How can a nanobody grip a surface that mixes oily side chains, aromatic rings and charged lysines? That is the problem posed by this site on a toxin from Lachnospiraceae, whose sequence here may cover only one domain. All structures and effects below are expectations from a structure prediction model, and real binding may differ.

Target sequence: MEVIIIKSTKDDIQFSTGYLMLDLDYDTSDIVERLKELTLAEYSETLIDKDDSNPPLLFVFGKSIDNKLVYIKLKIKGNTSKKILCLSFHYARHNMNFPYK

Starting nanobody: EVQLLESGGGEVQPGGSLRLSCAASGFTFSGSVMSWYRQAPGKQREWVSTILNNGDTAYAESVKGRFTISRDNAKNTLYLQMSSLRAEDTAVYYCAKLRPGPIFYAFTFEGIYYWGQGTLVTVKP

The two are predicted to dock like this:
Amino acid sequence: MEVIIIKSTKDDIQFSTGYLMLDLDYDTSDIVERLKELTLAEYSETLIDKDDSNPPLLFVFGKSIDNKLVYIKLKIKGNTSKKILCLSFHYARHNMNFPYK
Amino acid sequence: EVQLLESGGGEVQPGGSLRLSCAASGFTFSGSVMSWYRQAPGKQREWVSTILNNGDTAYAESVKGRFTISRDNAKNTLYLQMSSLRAEDTAVYYCAKLRPGPIFYAFTFEGIYYWGQGTLVTVKP
Repeated sequence: MEVIIIKSTKDDIQFSTGYLMLDLDYDTSDIVERLKELTLAEYSETLIDKDDSNPPLLFVFGKSIDNKLVYIKLKIKGNTSKKILCLSFHYARHNMNFPYK
Repeated sequence: EVQLLESGGGEVQPGGSLRLSCAASGFTFSGSVMSWYRQAPGKQREWVSTILNNGDTAYAESVKGRFTISRDNAKNTLYLQMSSLRAEDTAVYYCAKLRPGPIFYAFTFEGIYYWGQGTLVTVKP
């Protein structure tokens, strides 16, 4: 499983991947390990990628790390082997719903 | 067991219309993300449209304004209304149901879905 992490440092700094990494003393390997730990109970919702329809779906998870809810958004790519783009890994702005919890 | 059965395909003249149906069973249809894909001979399977469980829809650029995806949760049926059909729309059309928790079940993009057997749409020149 190949994982690519997309980091954002935009206007809402407290909800950025960089902020989370500093706050938790995480590097990218820590994020990869948390992604490997995801469960069906942590799945939240599927979204349509309005910017890239190849492939069109985004998968949202919520994971509790140090008693804080972390918003995770993934895209699955690859015809012959799975590639995971981690488009979001940051503290959640809002409560989340978990249909399989 | 998830089952998806497409119907409604056939031959049609350019500019014509068809409605495809996908009868679904073996899962809670109202909570599912459903899609249509198509495959022309010698080409890769191509995304056409998706309807989320909340009713939100999206379309490939090539079909926007001509195709409409819809669902009838009481009948466990997914629809694709096709209008203004063109020769380029000739393909086998597949109903696809997103697997629960797709990251855990797939080694490839296509493996995130359950697939129907397909229904052929032929637009005559």

Numbering is sequential along each chain, rather than by an antibody scheme. Residues are the nanobody's unless marked as the target's. Each variant is built on and compared with the baseline, the best design so far.

What does F109->Y do in CDR3, where phenylalanine rests against target P55 and P56? Predicted affinity increases, and this variant becomes the baseline. The tyrosine meets target I76 and keeps the backbone hydrogen bond with target G78. The added hydroxyl may favor a different seating of the ring.

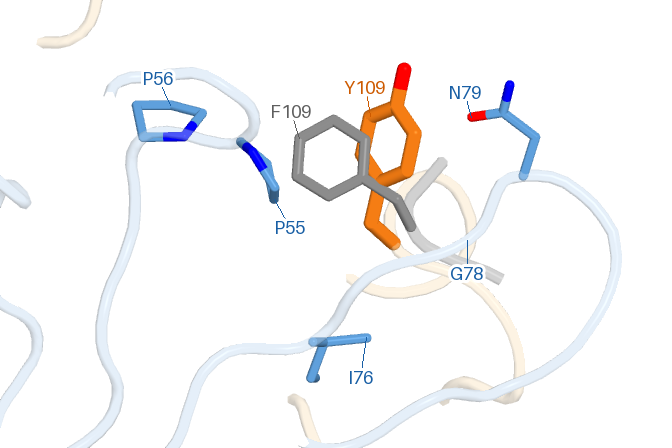
F109->Y is shown with the old side chain gray, the new one orange, and target P55, P56, I76, G78 and N79 blue. Each close-up shows one of several predicted models, with close polar atoms joined by dashes; only those that persist from model to model count as bonds in the text.

What follows from Y113->V, at a CDR3 tyrosine lying against target L57? The variant is a far poorer predicted binder and is dropped. Valine finds no lasting partner, and I103, F104 and T108 each lose a contact, suggesting that the ring helps position the loop.

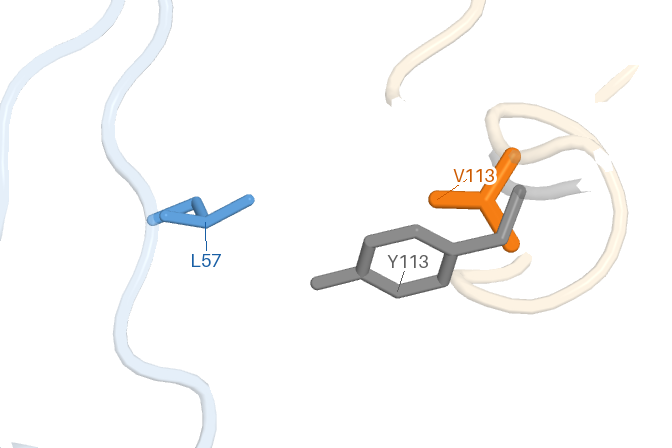
Y113->V is shown beside target L57.

How do D56->E in CDR2 and F104->L in CDR3 fare together? The aspartate grazes target I48, while the phenylalanine covers target L38, T39, L40 and F61. The pair is predicted to be advantageous and joins the baseline. The longer glutamate settles against target I48, and leucine keeps the ring's partners. Extra reach may help, but neither replacement is tested alone.

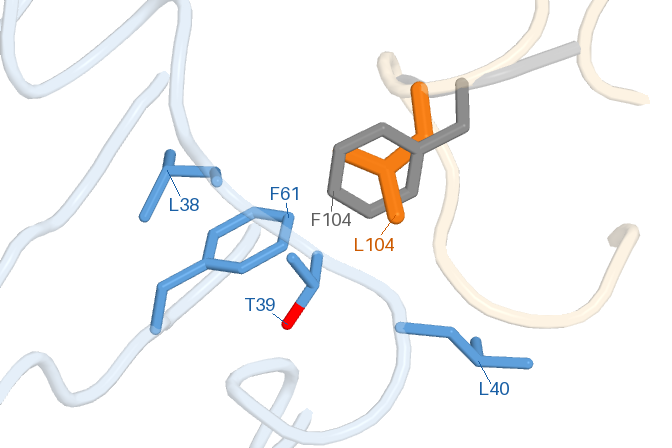
F104->L appears with target L38, T39, L40 and F61.

What about F107->T, where the CDR3 ring only brushes target S81 and K82? Predicted affinity is about unchanged, and the baseline stays. Threonine skims these residues and target T80, while E56 gains a salt bridge to target K50. The ring seems to contribute little in this pose.

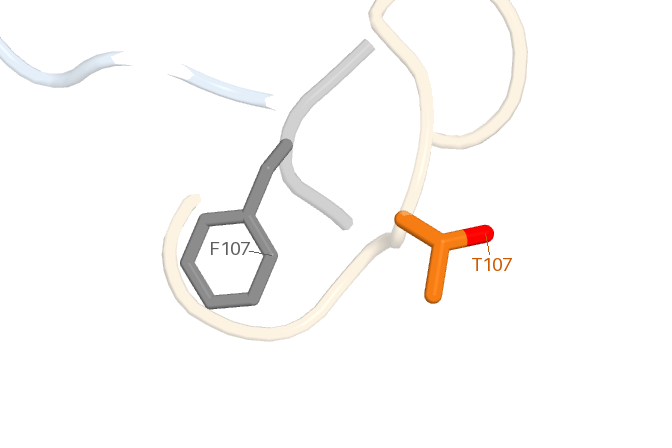
F107->T is shown with the old binder laid onto the new pose.

What happens with G101->A and T108->S in CDR3? Glycine lightly touches target L40, Y43 and Y100, and threonine leans on target N79. The combination is computed to be unfavorable and is set aside. Alanine engages target L40, Y43 and F61, but serine has no stable contact, and L104 and Y109 lose partners. Those losses may outweigh the local gain.

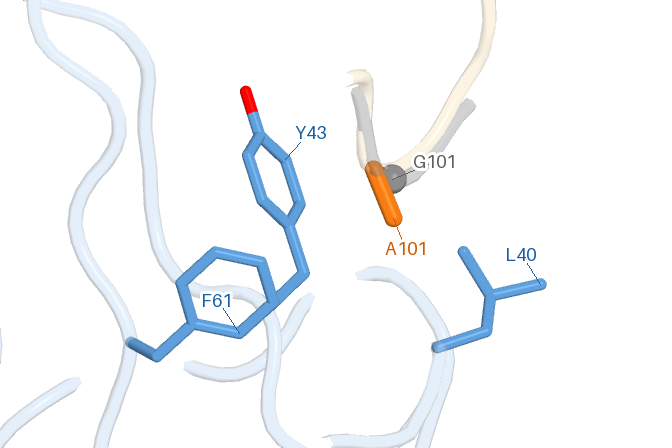
G101->A is drawn with target L40, Y43 and F61.

How does CDR2 respond to E56->V and A58->V, where both original residues meet target I48? Predicted affinity decreases, so neither is kept. V58 still meets target I48, but V56 disengages and V33 loses target T46. Short, branched valine may lack the reach of glutamate, though either replacement could be responsible.

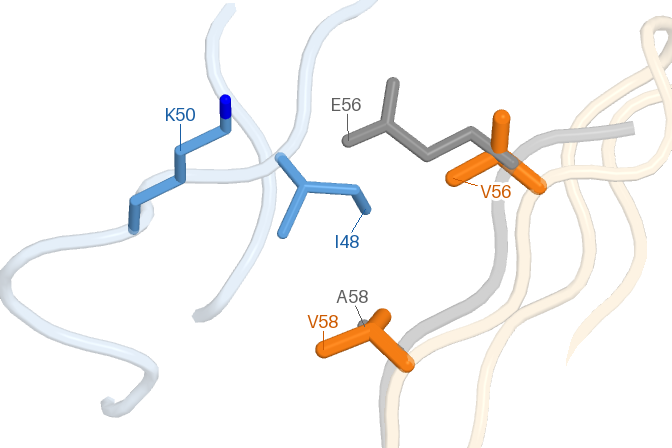
A58->V and E56->V appear with target I48 and K50.

What does P100->L do, given that this CDR3 proline sits against the target's Y100? It is expected to hurt, and the baseline stands. Leucine contacts target Y43 instead, while I103 and Y109 both leave target I76. New contacts from E56 and T108 apparently do not compensate.

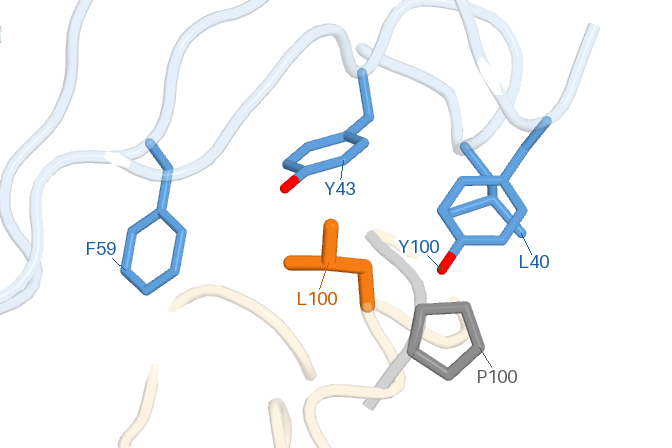
P100->L is shown among target L40, Y43, F59 and Y100.

What comes of I112->F, at a CDR3 isoleucine touching target F59 and I76? Predicted affinity decreases sharply, so isoleucine stays. Phenylalanine keeps both partners, although Y109 loses target I76. The larger ring may crowd its neighbors, but the contacts hardly explain so large an effect.

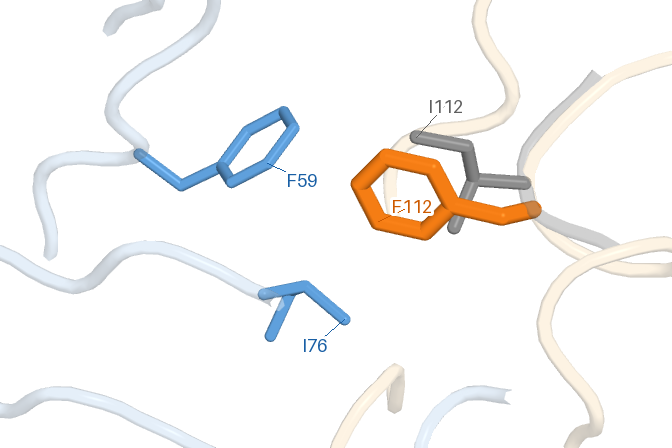
I112->F is drawn beside target F59 and I76.

What if I112->E is paired with F107->N, replacing that same isoleucine and the ring that skims target S81 and K82? The pair is predicted to be tolerated, with no clear gain, and is not adopted. Glutamate retains target I76 but loses target F59, while N107 makes a backbone hydrogen bond with target K82. That bond might offset the lost packing.

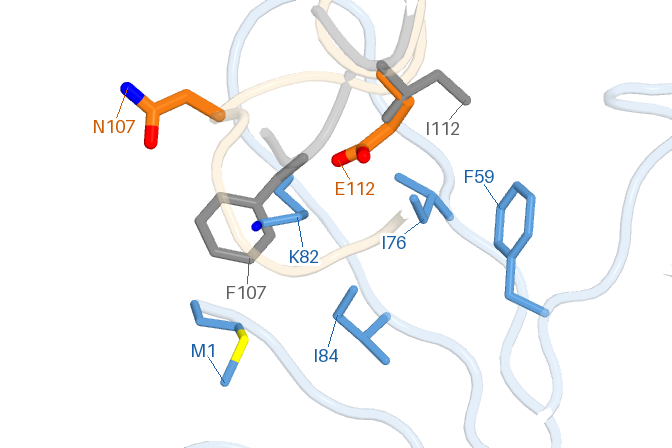
F107->N and I112->E appear with target M1, F59, I76, K82 and I84.

How do I103->V, Y109->R and Y113->E act together in CDR3? In the baseline, I103 nestles among target F59, F61, L74, I76 and I84; Y109 meets target P55, P56 and I76; and Y113 grazes target L57. The set is predicted to be severely damaging and is discarded. No reliable binding pose emerges, so new contacts cannot be assigned. Shrinking a hydrophobic anchor while exchanging rings for charges plausibly suits this oily surface poorly.

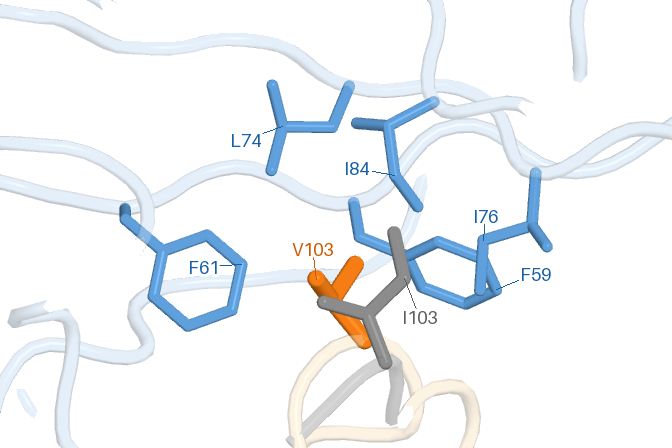
I103->V is shown with target F59, F61, L74, I76 and I84.

What is the effect of L52->Y in CDR2 with P102->V and I112->M in CDR3? Leucine touches target I48, proline target Y43 and F59, and isoleucine target F59 and I76. This is a much poorer predicted binder, and the baseline holds. The nanobody cannot be placed with confidence. Added bulk or lost loop rigidity could contribute, but their effects cannot be separated.

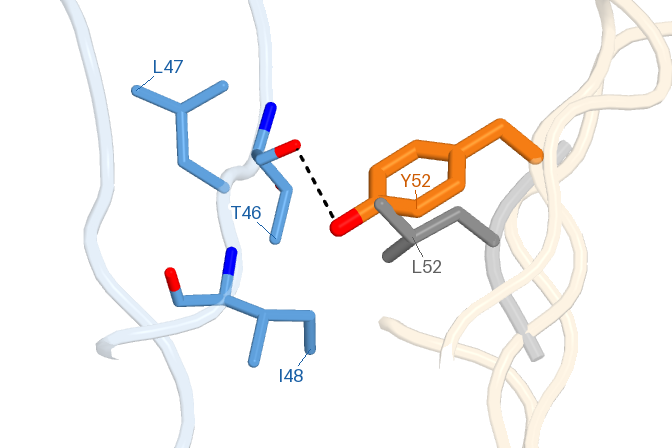
L52->Y appears beside target T46, L47 and I48.

What results from P100->I, G101->P and T108->N in CDR3? The original proline contacts target Y100, glycine brushes target L40, Y43 and Y100, and threonine meets target N79. The combination is computed to be favorable and becomes the baseline. The pose shifts: I100 spans target Y43 and Y100, P101 lies against target L40, Y43 and F61, and N108 has no consistent partner. E56 gains a salt bridge to target K50, while L104 and Y109 lose contacts. Proline may stiffen a useful loop shape, since alanine reaches the same partners in a poorer variant, but no single replacement can be credited.

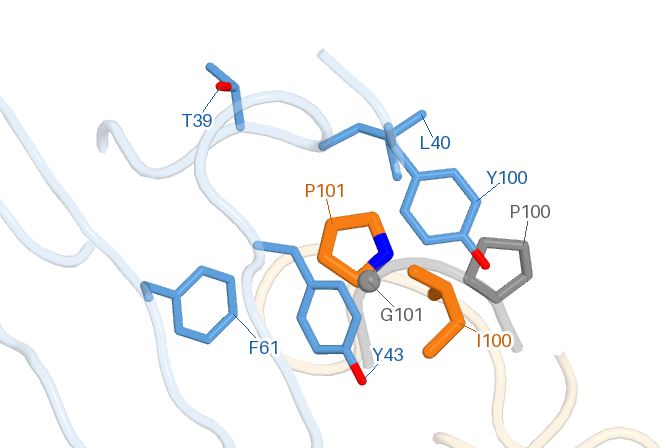
G101->P and P100->I are drawn with target T39, L40, Y43, F61 and Y100.

How does this loop take I100->E, P102->A and I103->M? I100 touches target Y43 and Y100, P102 target Y43 and F59, and I103 target L38, F61, L74, I76 and I84. Predicted affinity decreases steeply, and none is retained. Glutamate merely grazes target Y100, while alanine and methionine make no lasting contact. Loss of this hydrophobic packing is the likely cause.

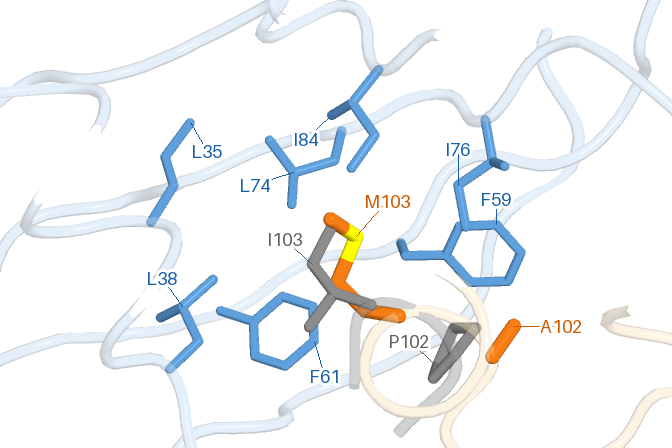
I103->M and P102->A appear with target L35, L38, F59, F61, L74, I76 and I84.

What does G31->D do in CDR1, where glycine just reaches target Y100? It is computed to be roughly neutral and is not carried forward. Aspartate makes the same faint contact, suggesting a peripheral position with room for a charge.

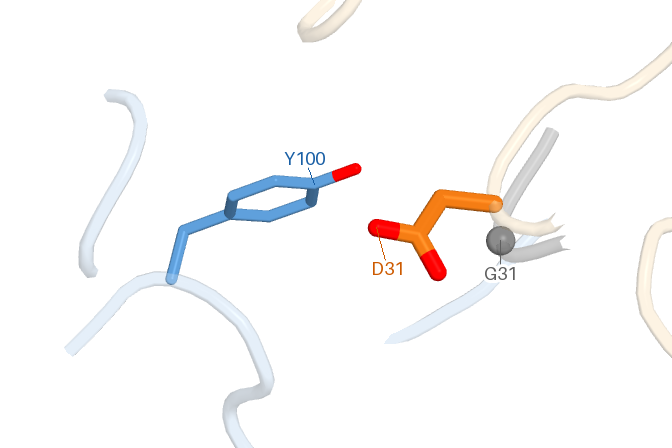
G31->D is shown near target Y100.

What about V33->S in CDR1 with A106->L in CDR3? Valine rests on target T46 and alanine on target I76. The pair is expected to hurt greatly and is dropped. In a shifted pose, serine loses contact and leucine meets target L74, while I103 leaves target L74 and I84. Leucine may displace I103, though losing valine's packing could also matter.

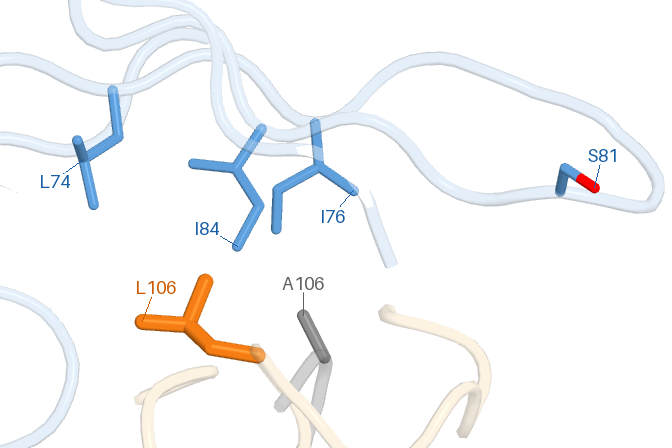
A106->L is drawn with target L74, I76, S81 and I84.

What happens with P102->Q alone, at the CDR3 proline against target Y43 and F59? It is computed to be strongly unfavorable, so proline remains. The pose moves, and glutamine contacts target L40, adding a backbone hydrogen bond to it, while P101 loses target L40 and F61. Proline's ring probably supplies a shape and nonpolar surface that this bond cannot replace.

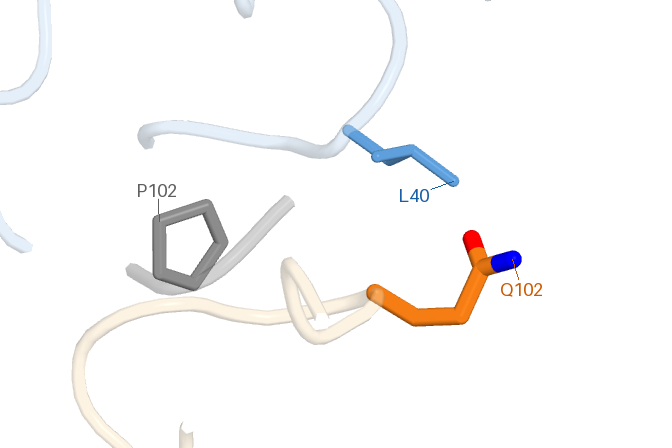
P102->Q appears beside target L40, with the old binder laid onto the new pose.

The best design carries D56->E, P100->I, G101->P, F104->L, T108->N and F109->Y. It is a far better predicted binder than the start, with a confidently modelled interface.

Final sequence: EVQLLESGGGEVQPGGSLRLSCAASGFTFSGSVMSWYRQAPGKQREWVSTILNNGETAYAESVKGRFTISRDNAKNTLYLQMSSLRAEDTAVYYCAKLRIPPILYAFNYEGIYYWGQGTLVTVKP

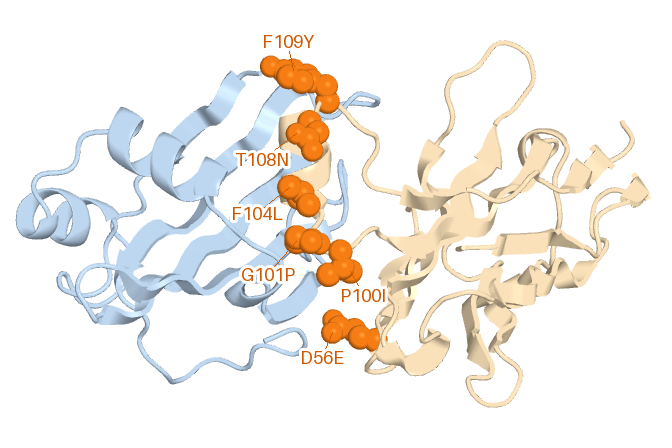
The final complex shows the target in pale blue and the binder in pale orange, with side chains that differ from the start as orange spheres.

The predictions favor a firmly shaped, hydrophobic CDR3. I100, P101 and P102 together cover target L40, Y43, F59, F61 and Y100, while branched I103 fits among target L38, F61, L74, I76 and I84. Small A106 and medium-sized I112 adjoin target I76. Tyrosine is favored over phenylalanine at 109 and over valine at 113. In the final model, Y109 meets target M1 and F107 lies against target M1, V3, L35, K36 and I84, so the earlier tolerance at 107 may no longer hold.

Around this core, nonpolar V33, L52 and A58 cover target T46 and I48, and the long, acidic E56 reaches both target I48 and K50. The predictions argue against an aromatic ring at 112 or giving up proline at 102. Less certainly, because those replacements come in groups, they also disfavor enlarging A106, altering I103, or trading several hydrophobic contacts for charges at once.